# Side-chain swaps in a minibinder against tubulin-specific chaperone A

The target is tubulin-specific chaperone A from Cyclostomata.

Target sequence: EMDPRQRQLKIKTGVVKRIAKETTMYKLELTQQEEKVEKMKTEGDEYMLKKQIEVLQEAKMMIPDCERRLAAAHGDLSQLVENEEDLADTEEYQAAIAILKEVKLESK

Starting binder: MSLLDQFRERVEEARRSGEPLTARRLANIPFAFLDDLYNSDIDPDEIEEADDEIFEELRRLREEEERRRLQ

Backbone model:
């Protein structure tokens, strides 16, 4: 029913949007975990501090994982856009262009 | 069964291993689940709605798993 190429544009656009949103959320959660660890240093016991630091370290590792996934999804969508220029006047293609422009890749 | 309910079942399956449901493990579940949906004939708008619901569910699940680990 929907053109398979338009479907792929819509799906891959959604993947980029989701990973970008998750990356933003994990960065916020990292800040929150840093605050929790600092508070635990003055208020908590040794066991709770150790556990909170483990959660903090896990949150730190999520960000490079998300950025790697975002770069892959961004590249995948970019390639599809390059291959399907005949669809330039469709809403799906225009949305793909918009998200590719909006999303900032934070390599390293 | 709704798409969100299907996602929830995958989370519960992952919990049965007994290993901690770390953020990385939890994040990988929706990628696999959504990939299956993308390869299906399901309406992309329905997939997008499920994705939004799963995003909020994941936030809740991360908070829950933190509490379990701090007990």
């Amino acid at each position: 029913e929907m053109d398979p190429r338009q479907r792929q544009l819509k799906i891959k656009t959604g993947v980029v949007k989701r990973i970008a949103k998750e990356t933003t959320m994990y960065k916020l959660e990292l800040t929150q975990q840093e605050e929790k660890v600092e508070k635990m240093k003055t208020e908590g016991d040794e066991y709770m501090l150790k556990k909170q630091i483990e959660v903090l370290q896990e949150a730190k590792m999520m960000i490079p994982d998300c950025e790697r996934r975002l770069a892959a999804a961004h590249g995948d969508l970019s390639q599809l856009v390059e291959n399907e220029e005949d669809l330039a006047d469709t809403e799906e293609y225009q949305a793909a262009i918009a998200i590719l422009k909006e999303v900032k890749l934070e390599s390293k | 069964m709704s798409l969100l309910d299907q996602f929830r079942e995958r989370v519960e399956e992952a919990r049965r291993s007994g290993e901690p449901l770390t953020a990385r493990r939890l994040a990988n579940i929706p990628f696999a689940f959504l990939d299956d949906l993308y390869n299906s004939d399901i309406d992309p708008d329905e997939i997008e709605e499920a994705d939004d619901e799963i995003f909020e569910e994941l936030r809740r699940l991360r908070e829950e798993e933190e509490r379990r680990r701090l007990q």

All structures and effects described here are model predictions, untested by experiment.

## Design 1: Phe31Tyr

Phe31, in the binder's second helix, rests against target Arg69. Swapping it for tyrosine is computed to be favorable, and this becomes the working design. The ring keeps its contact and adds a hydrogen bond to target Glu22, suggesting that a hydroxyl suits these charged surroundings.

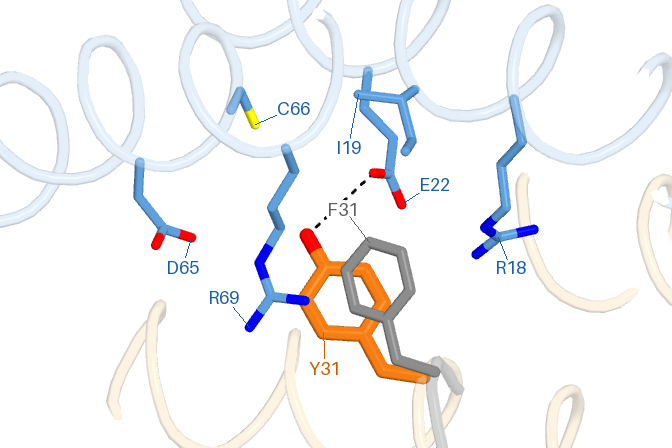
Phe31Tyr (old side chain gray, new orange) with target residues in blue, including Glu22 and Arg69. Here and below, any dashes link polar atoms that lie close in one sampled model; a bond that most other predictions lack is treated as absent in the text.

## Design 2: Phe55Trp + Glu66Leu

In the binder's third helix, Phe55 lies against target Lys21, Glu22 and Met25, while Glu66 touches target Val55 and makes polar contacts with Gln33, Lys36 and Gln52. The pair gives a predicted loss. Trp55 keeps the same neighbors, and Leu66 meets only target Glu29 and Val55. Either the bulkier ring or the missing polar bonds could be responsible.

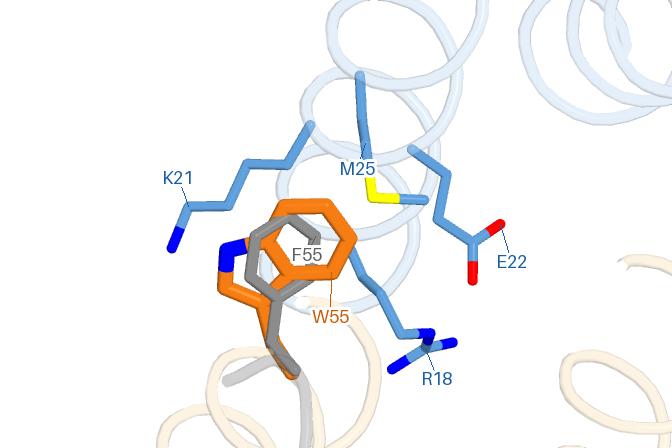
Phe55Trp beside target Lys21, Glu22 and Met25.

## Design 3: Tyr38Gly + Asp51Trp + Phe55Ile

Binder Tyr38 covers target Ile11 and Val15, Asp51 forms a salt bridge with target Arg18, and Phe55 sits against target Lys21, Glu22 and Met25. This design is predicted to bind far more weakly. Gly38 and Ile55 hardly reach the target, and Trp51 meets Arg18 without pairing charges. Stripping packing from two sites together probably contributes.

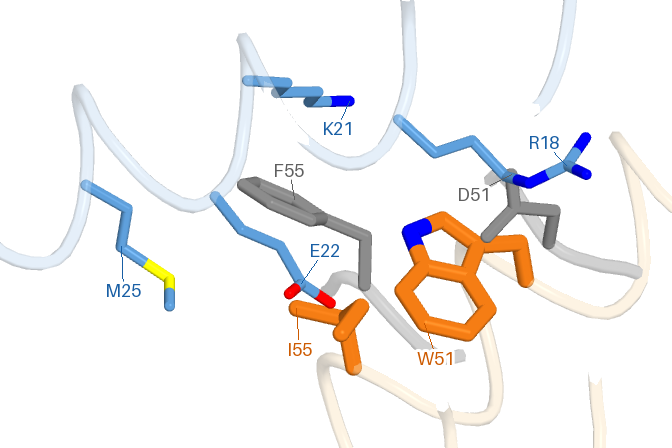
Phe55Ile and Asp51Trp near target Arg18, Lys21, Glu22 and Met25.

## Design 4: Tyr38Met + Ser40Phe + Ile54Leu

Binder Tyr38 contacts target Ile11 and Val15, the backbone of loop residue Ser40 hydrogen-bonds to target Arg7, and Ile54 grazes target Arg18. The predicted effect is negative. Met38 retains only Ile11, Phe40 loses the backbone bond, and Leu54 has no lasting contact. A loosened hold around the loop is plausible, though no swap is isolated.

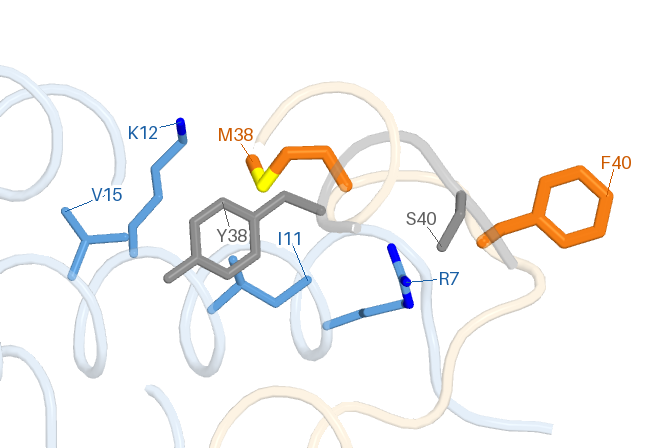
Tyr38Met and Ser40Phe with target Arg7, Ile11 and Val15.

## Design 5: Ser40Gly

Binder Ser40, whose backbone bonds to target Arg7, now changes alone. The swap is computed to be unfavorable. That bond disappears, as does the contact of binder Tyr38 with target Ile11. Since the bond is absent with both glycine and phenylalanine, serine may support the loop shape that presents it.

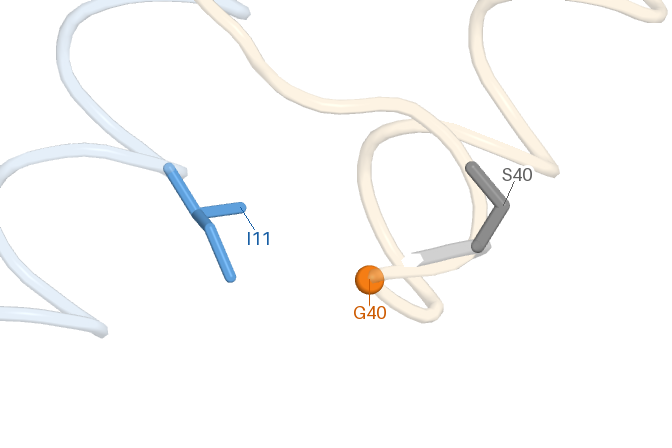
Ser40Gly near target Ile11, with the old binder superimposed on the new pose.

## Design 6: Asp51Ala + Glu66Ile

Binder Asp51 pairs with target Arg18, and Glu66 engages target Gln33, Lys36, Gln52 and Val55. Replacing both acids yields a predicted gain, and both swaps enter the working design. Ala51 only brushes Arg18, Ile66 keeps just Val55, and binder Tyr31 loses its bond to target Glu22. These contacts do not explain the gain, although the acids may have cost more to desolvate than their bonds repaid.

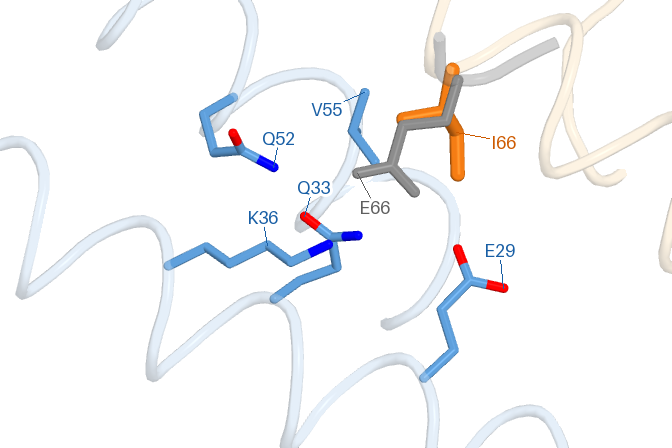
Glu66Ile among target Gln33, Lys36, Gln52 and Val55.

## Design 7: Asp52Ala

In the working design, binder Asp52 forms a salt bridge with target Arg18. Predicted binding is essentially unchanged with alanine, which is not adopted. Ala52 scarcely reaches Arg18, so the bridge seems dispensable, perhaps because binder Glu48 also pairs with that arginine.

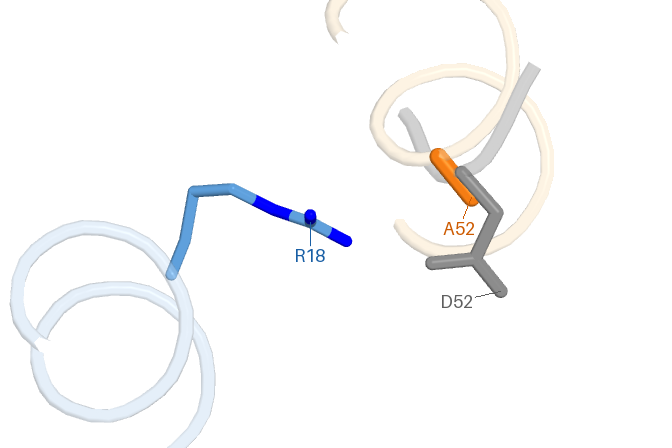
Asp52Ala next to target Arg18.

## Design 8: Ile42Thr + Arg62Leu + Leu70Asp

The backbone of binder Ile42 bonds to target Arg7, Arg62 pairs with target Glu29 and Glu58, and Leu70 lies against target Met48, Lys51 and Gln52. A large predicted loss follows. Thr42 preserves its bond, Leu62 trades its salt bridges for contact with target Met62, and Asp70 retains only Lys51. Lost charge pairing and a carboxylate replacing hydrophobic packing are both possible causes.

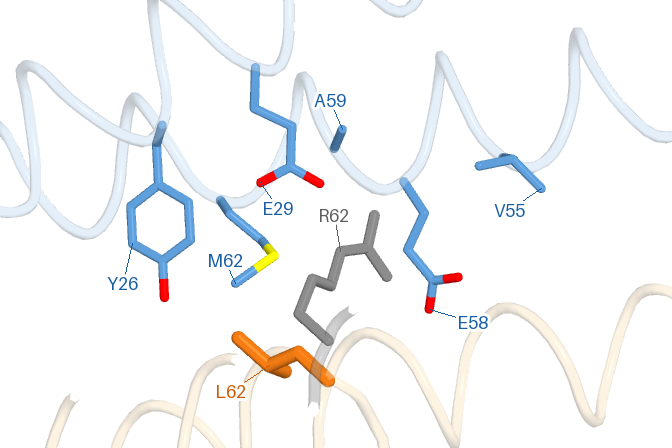
Arg62Leu with target Glu29, Glu58 and Met62.

## Design 9: Tyr38Ser

The ring of binder Tyr38 covers target Ile11 and Val15. Serine is computed to be neutral, and tyrosine stays. Ser38 still touches Ile11 and gains a backbone hydrogen bond to target Arg7, which may offset the smaller packing surface.

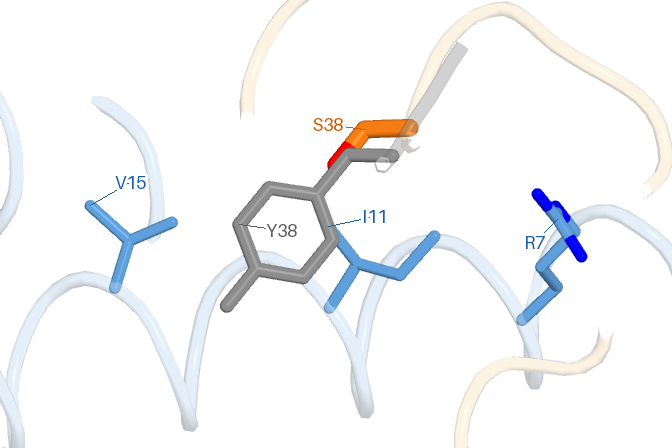
Tyr38Ser beside target Arg7, Ile11 and Val15.

## Design 10: Glu48Pro

Glu48, early in the binder's third helix, forms a salt bridge with target Arg18. The proline variant is predicted to bind more weakly. Pro48 makes only glancing contact with Arg18 and, lacking an amide hydrogen, may also disturb the helix.

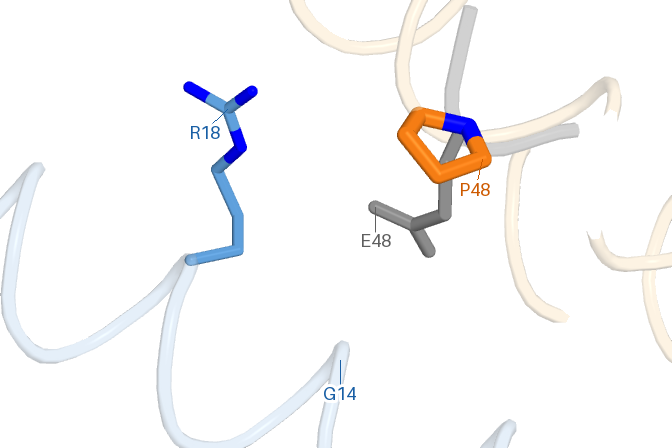
Glu48Pro near target Gly14 and Arg18.

## Design 11: Asp41Ser + Arg62Glu

Binder loop residue Asp41 skims target Arg7, while Arg62 bridges target Glu29 and Glu58. There is no appreciable predicted change, and neither swap is kept. Ser41 remains peripheral, while binder Glu62 and Arg59 both hydrogen-bond to target Tyr26. This alternative partner may compensate for the charge reversal.

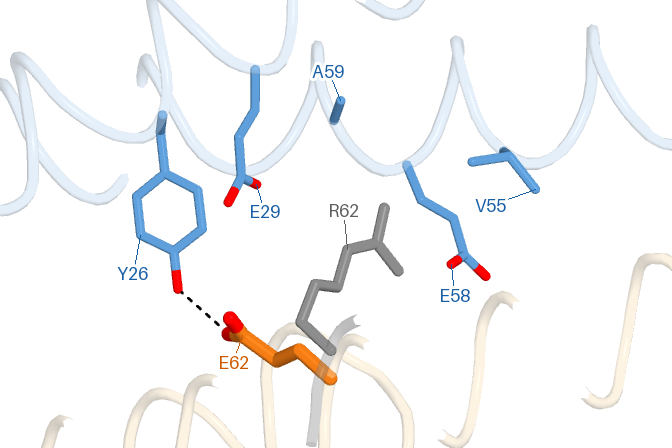
Arg62Glu among target Tyr26, Glu29 and Glu58.

## Design 12: Asp35Glu + Pro44Val + Glu63Ala

Pro44, at the start of the binder's third helix, touches target Arg7 and Lys10; binder Asp35 and Glu63 have no stable target partners. The combination is predicted to bind more tightly and becomes the working design. Val44 extends its packing to target Met2 and Ile11, while Glu35 and Ala63 stay off the interface. Binder Tyr38 and Ala51 also engage target Arg18. Broader hydrophobic contact is a likely contributor, although valine is not tested alone.

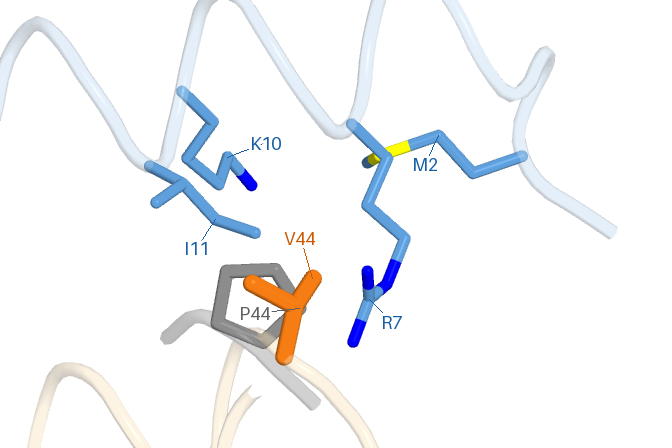
Pro44Val with target Met2, Arg7, Lys10 and Ile11.

## Design 13: Asn28Glu + Tyr31Asp + Phe55Arg

Binder Asn28 hydrogen-bonds to target Arg69, Tyr31 lies against target Ile19 and Arg69, and Phe55 now rests on target Arg18 and Glu22. Together the swaps are computed to be unfavorable. Glu28 disengages, Asp31 pairs with Arg18 and Arg69 but approaches the acidic Glu22, and Arg55 sits close to target Lys21. Repulsion and lost aromatic packing probably outweigh the new salt bridges.

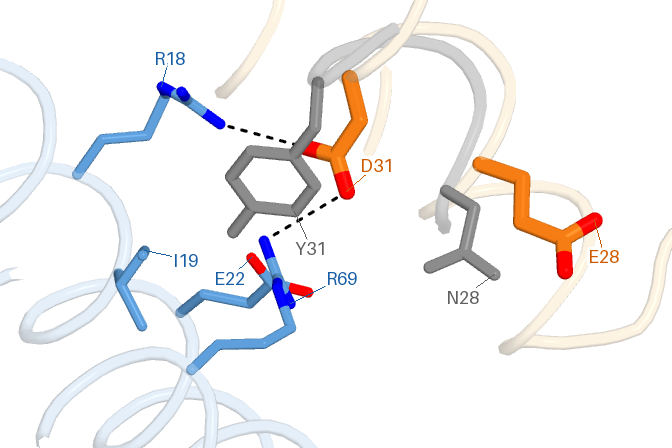
Tyr31Asp and Asn28Glu near target Arg18, Ile19, Glu22 and Arg69.

## Design 14: Asp45Gln

Binder Asp45 forms a salt bridge with target Lys10. The predicted effect is negligible, so aspartate remains. Gln45 hydrogen-bonds to the same lysine, suggesting that a neutral polar partner suffices.

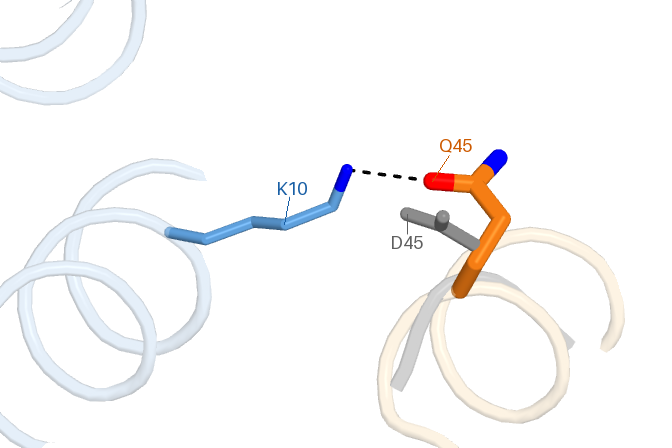
Asp45Gln beside target Lys10.

## Design 15: Tyr38Phe + Leu70Tyr

Binder Tyr38 touches target Ile11 and hydrogen-bonds to Arg18 and, through its backbone, Arg7; binder Leu70 contacts target Met48, Lys51 and Gln52. The result is a predicted loss. Phe38 gives up the Arg18 bond, while Tyr70 keeps its neighbors and adds a hydrogen bond to Gln52. The missing hydroxyl at 38 could matter, but serine was tolerated there earlier, so bulk at 70 is also suspect.

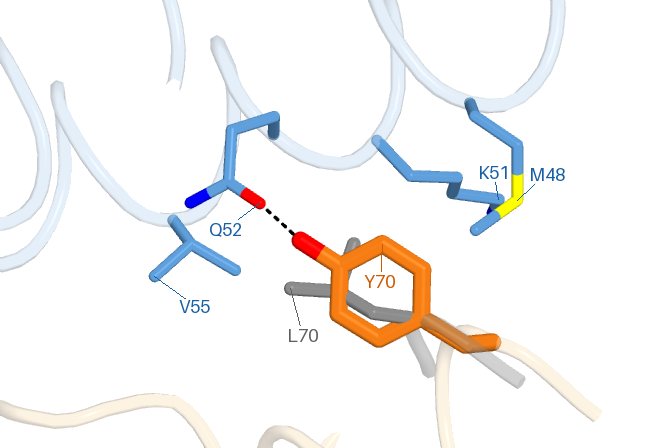
Leu70Tyr with target Met48, Lys51 and Gln52.

## Design 16: Phe55His

Binder Phe55, which leans on target Arg18 and Glu22, is swapped on its own. With histidine, the design is predicted to bind more weakly. His55 keeps Arg18 but loses Glu22. Phenylalanine's size and nonpolar face seem to fit this site, consistent with the losses in designs carrying tryptophan, isoleucine or arginine here.

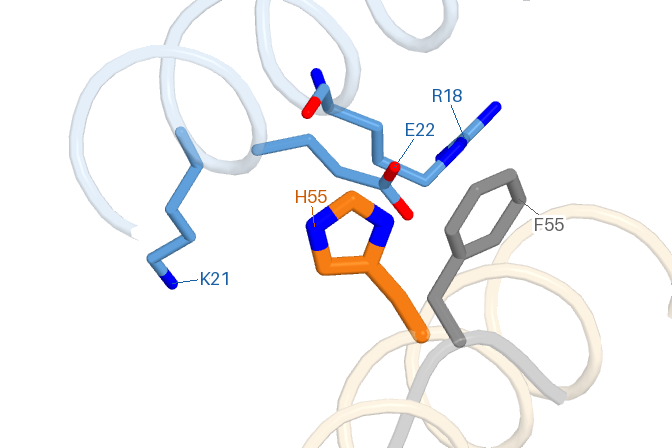
Phe55His near target Arg18, Lys21 and Glu22.

## Design 17: Tyr31Thr + Arg59Gln

Binder Tyr31 contacts target Ile19 and Arg69, while Arg59 pairs with target Glu22 and lies along Lys21 and Met25. The predicted effect is negative. Thr31 hardly reaches Arg69, Gln59 retains only Met25, and binder Asn28 loses its bond to Arg69. Removing the ring, the salt bridge or both may account for this.

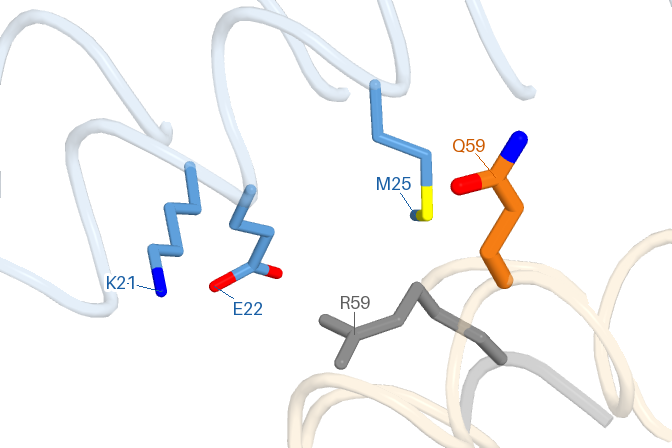
Arg59Gln beside target Lys21, Glu22 and Met25.

## Final design and target preferences

Design 12 is the best overall, carrying Phe31Tyr + Asp35Glu + Pro44Val + Asp51Ala + Glu63Ala + Glu66Ile. It is predicted to bind far more tightly than the starting binder, and its interface is modelled with confidence.

Final binder: MSLLDQFRERVEEARRSGEPLTARRLANIPYAFLEDLYNSDIDVDEIEEAADEIFEELRRLRAEEIRRRLQ

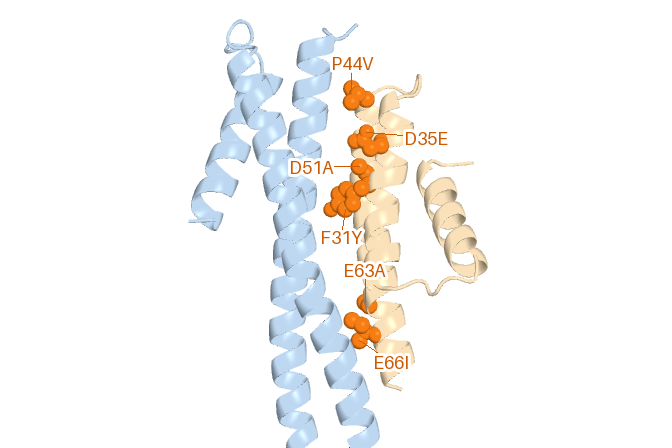
The final complex, with the target pale blue, the binder pale orange and side chains that differ from the start as orange spheres.

The predictions favor aromatic rings at the center of the interface: tyrosine at binder position 31, against target Ile19 and Arg69, and phenylalanine at 55, against target Arg18 and Glu22. Single swaps support both, along with serine over glycine at loop position 40 and glutamate over proline at 48. Toward the ends, combined swaps point to aliphatic side chains: Val44 by target Met2 and Ile11, Ile66 on target Val55, and Leu70 by target Met48.

Several salt bridges appear negotiable, since designs that remove those of binder positions 45, 51, 52, 62 or 66 can hold level or improve. Binder position 38 accepts serine as well as tyrosine, both touching target Ile11. The predictions argue against glycine at 40, proline at 48 and replacing the ring at 55. Less directly, they also disfavor removing the ring at 31, putting an acid or a bulky aromatic at 70, and trading central packing for charges that land beside like charges on the target.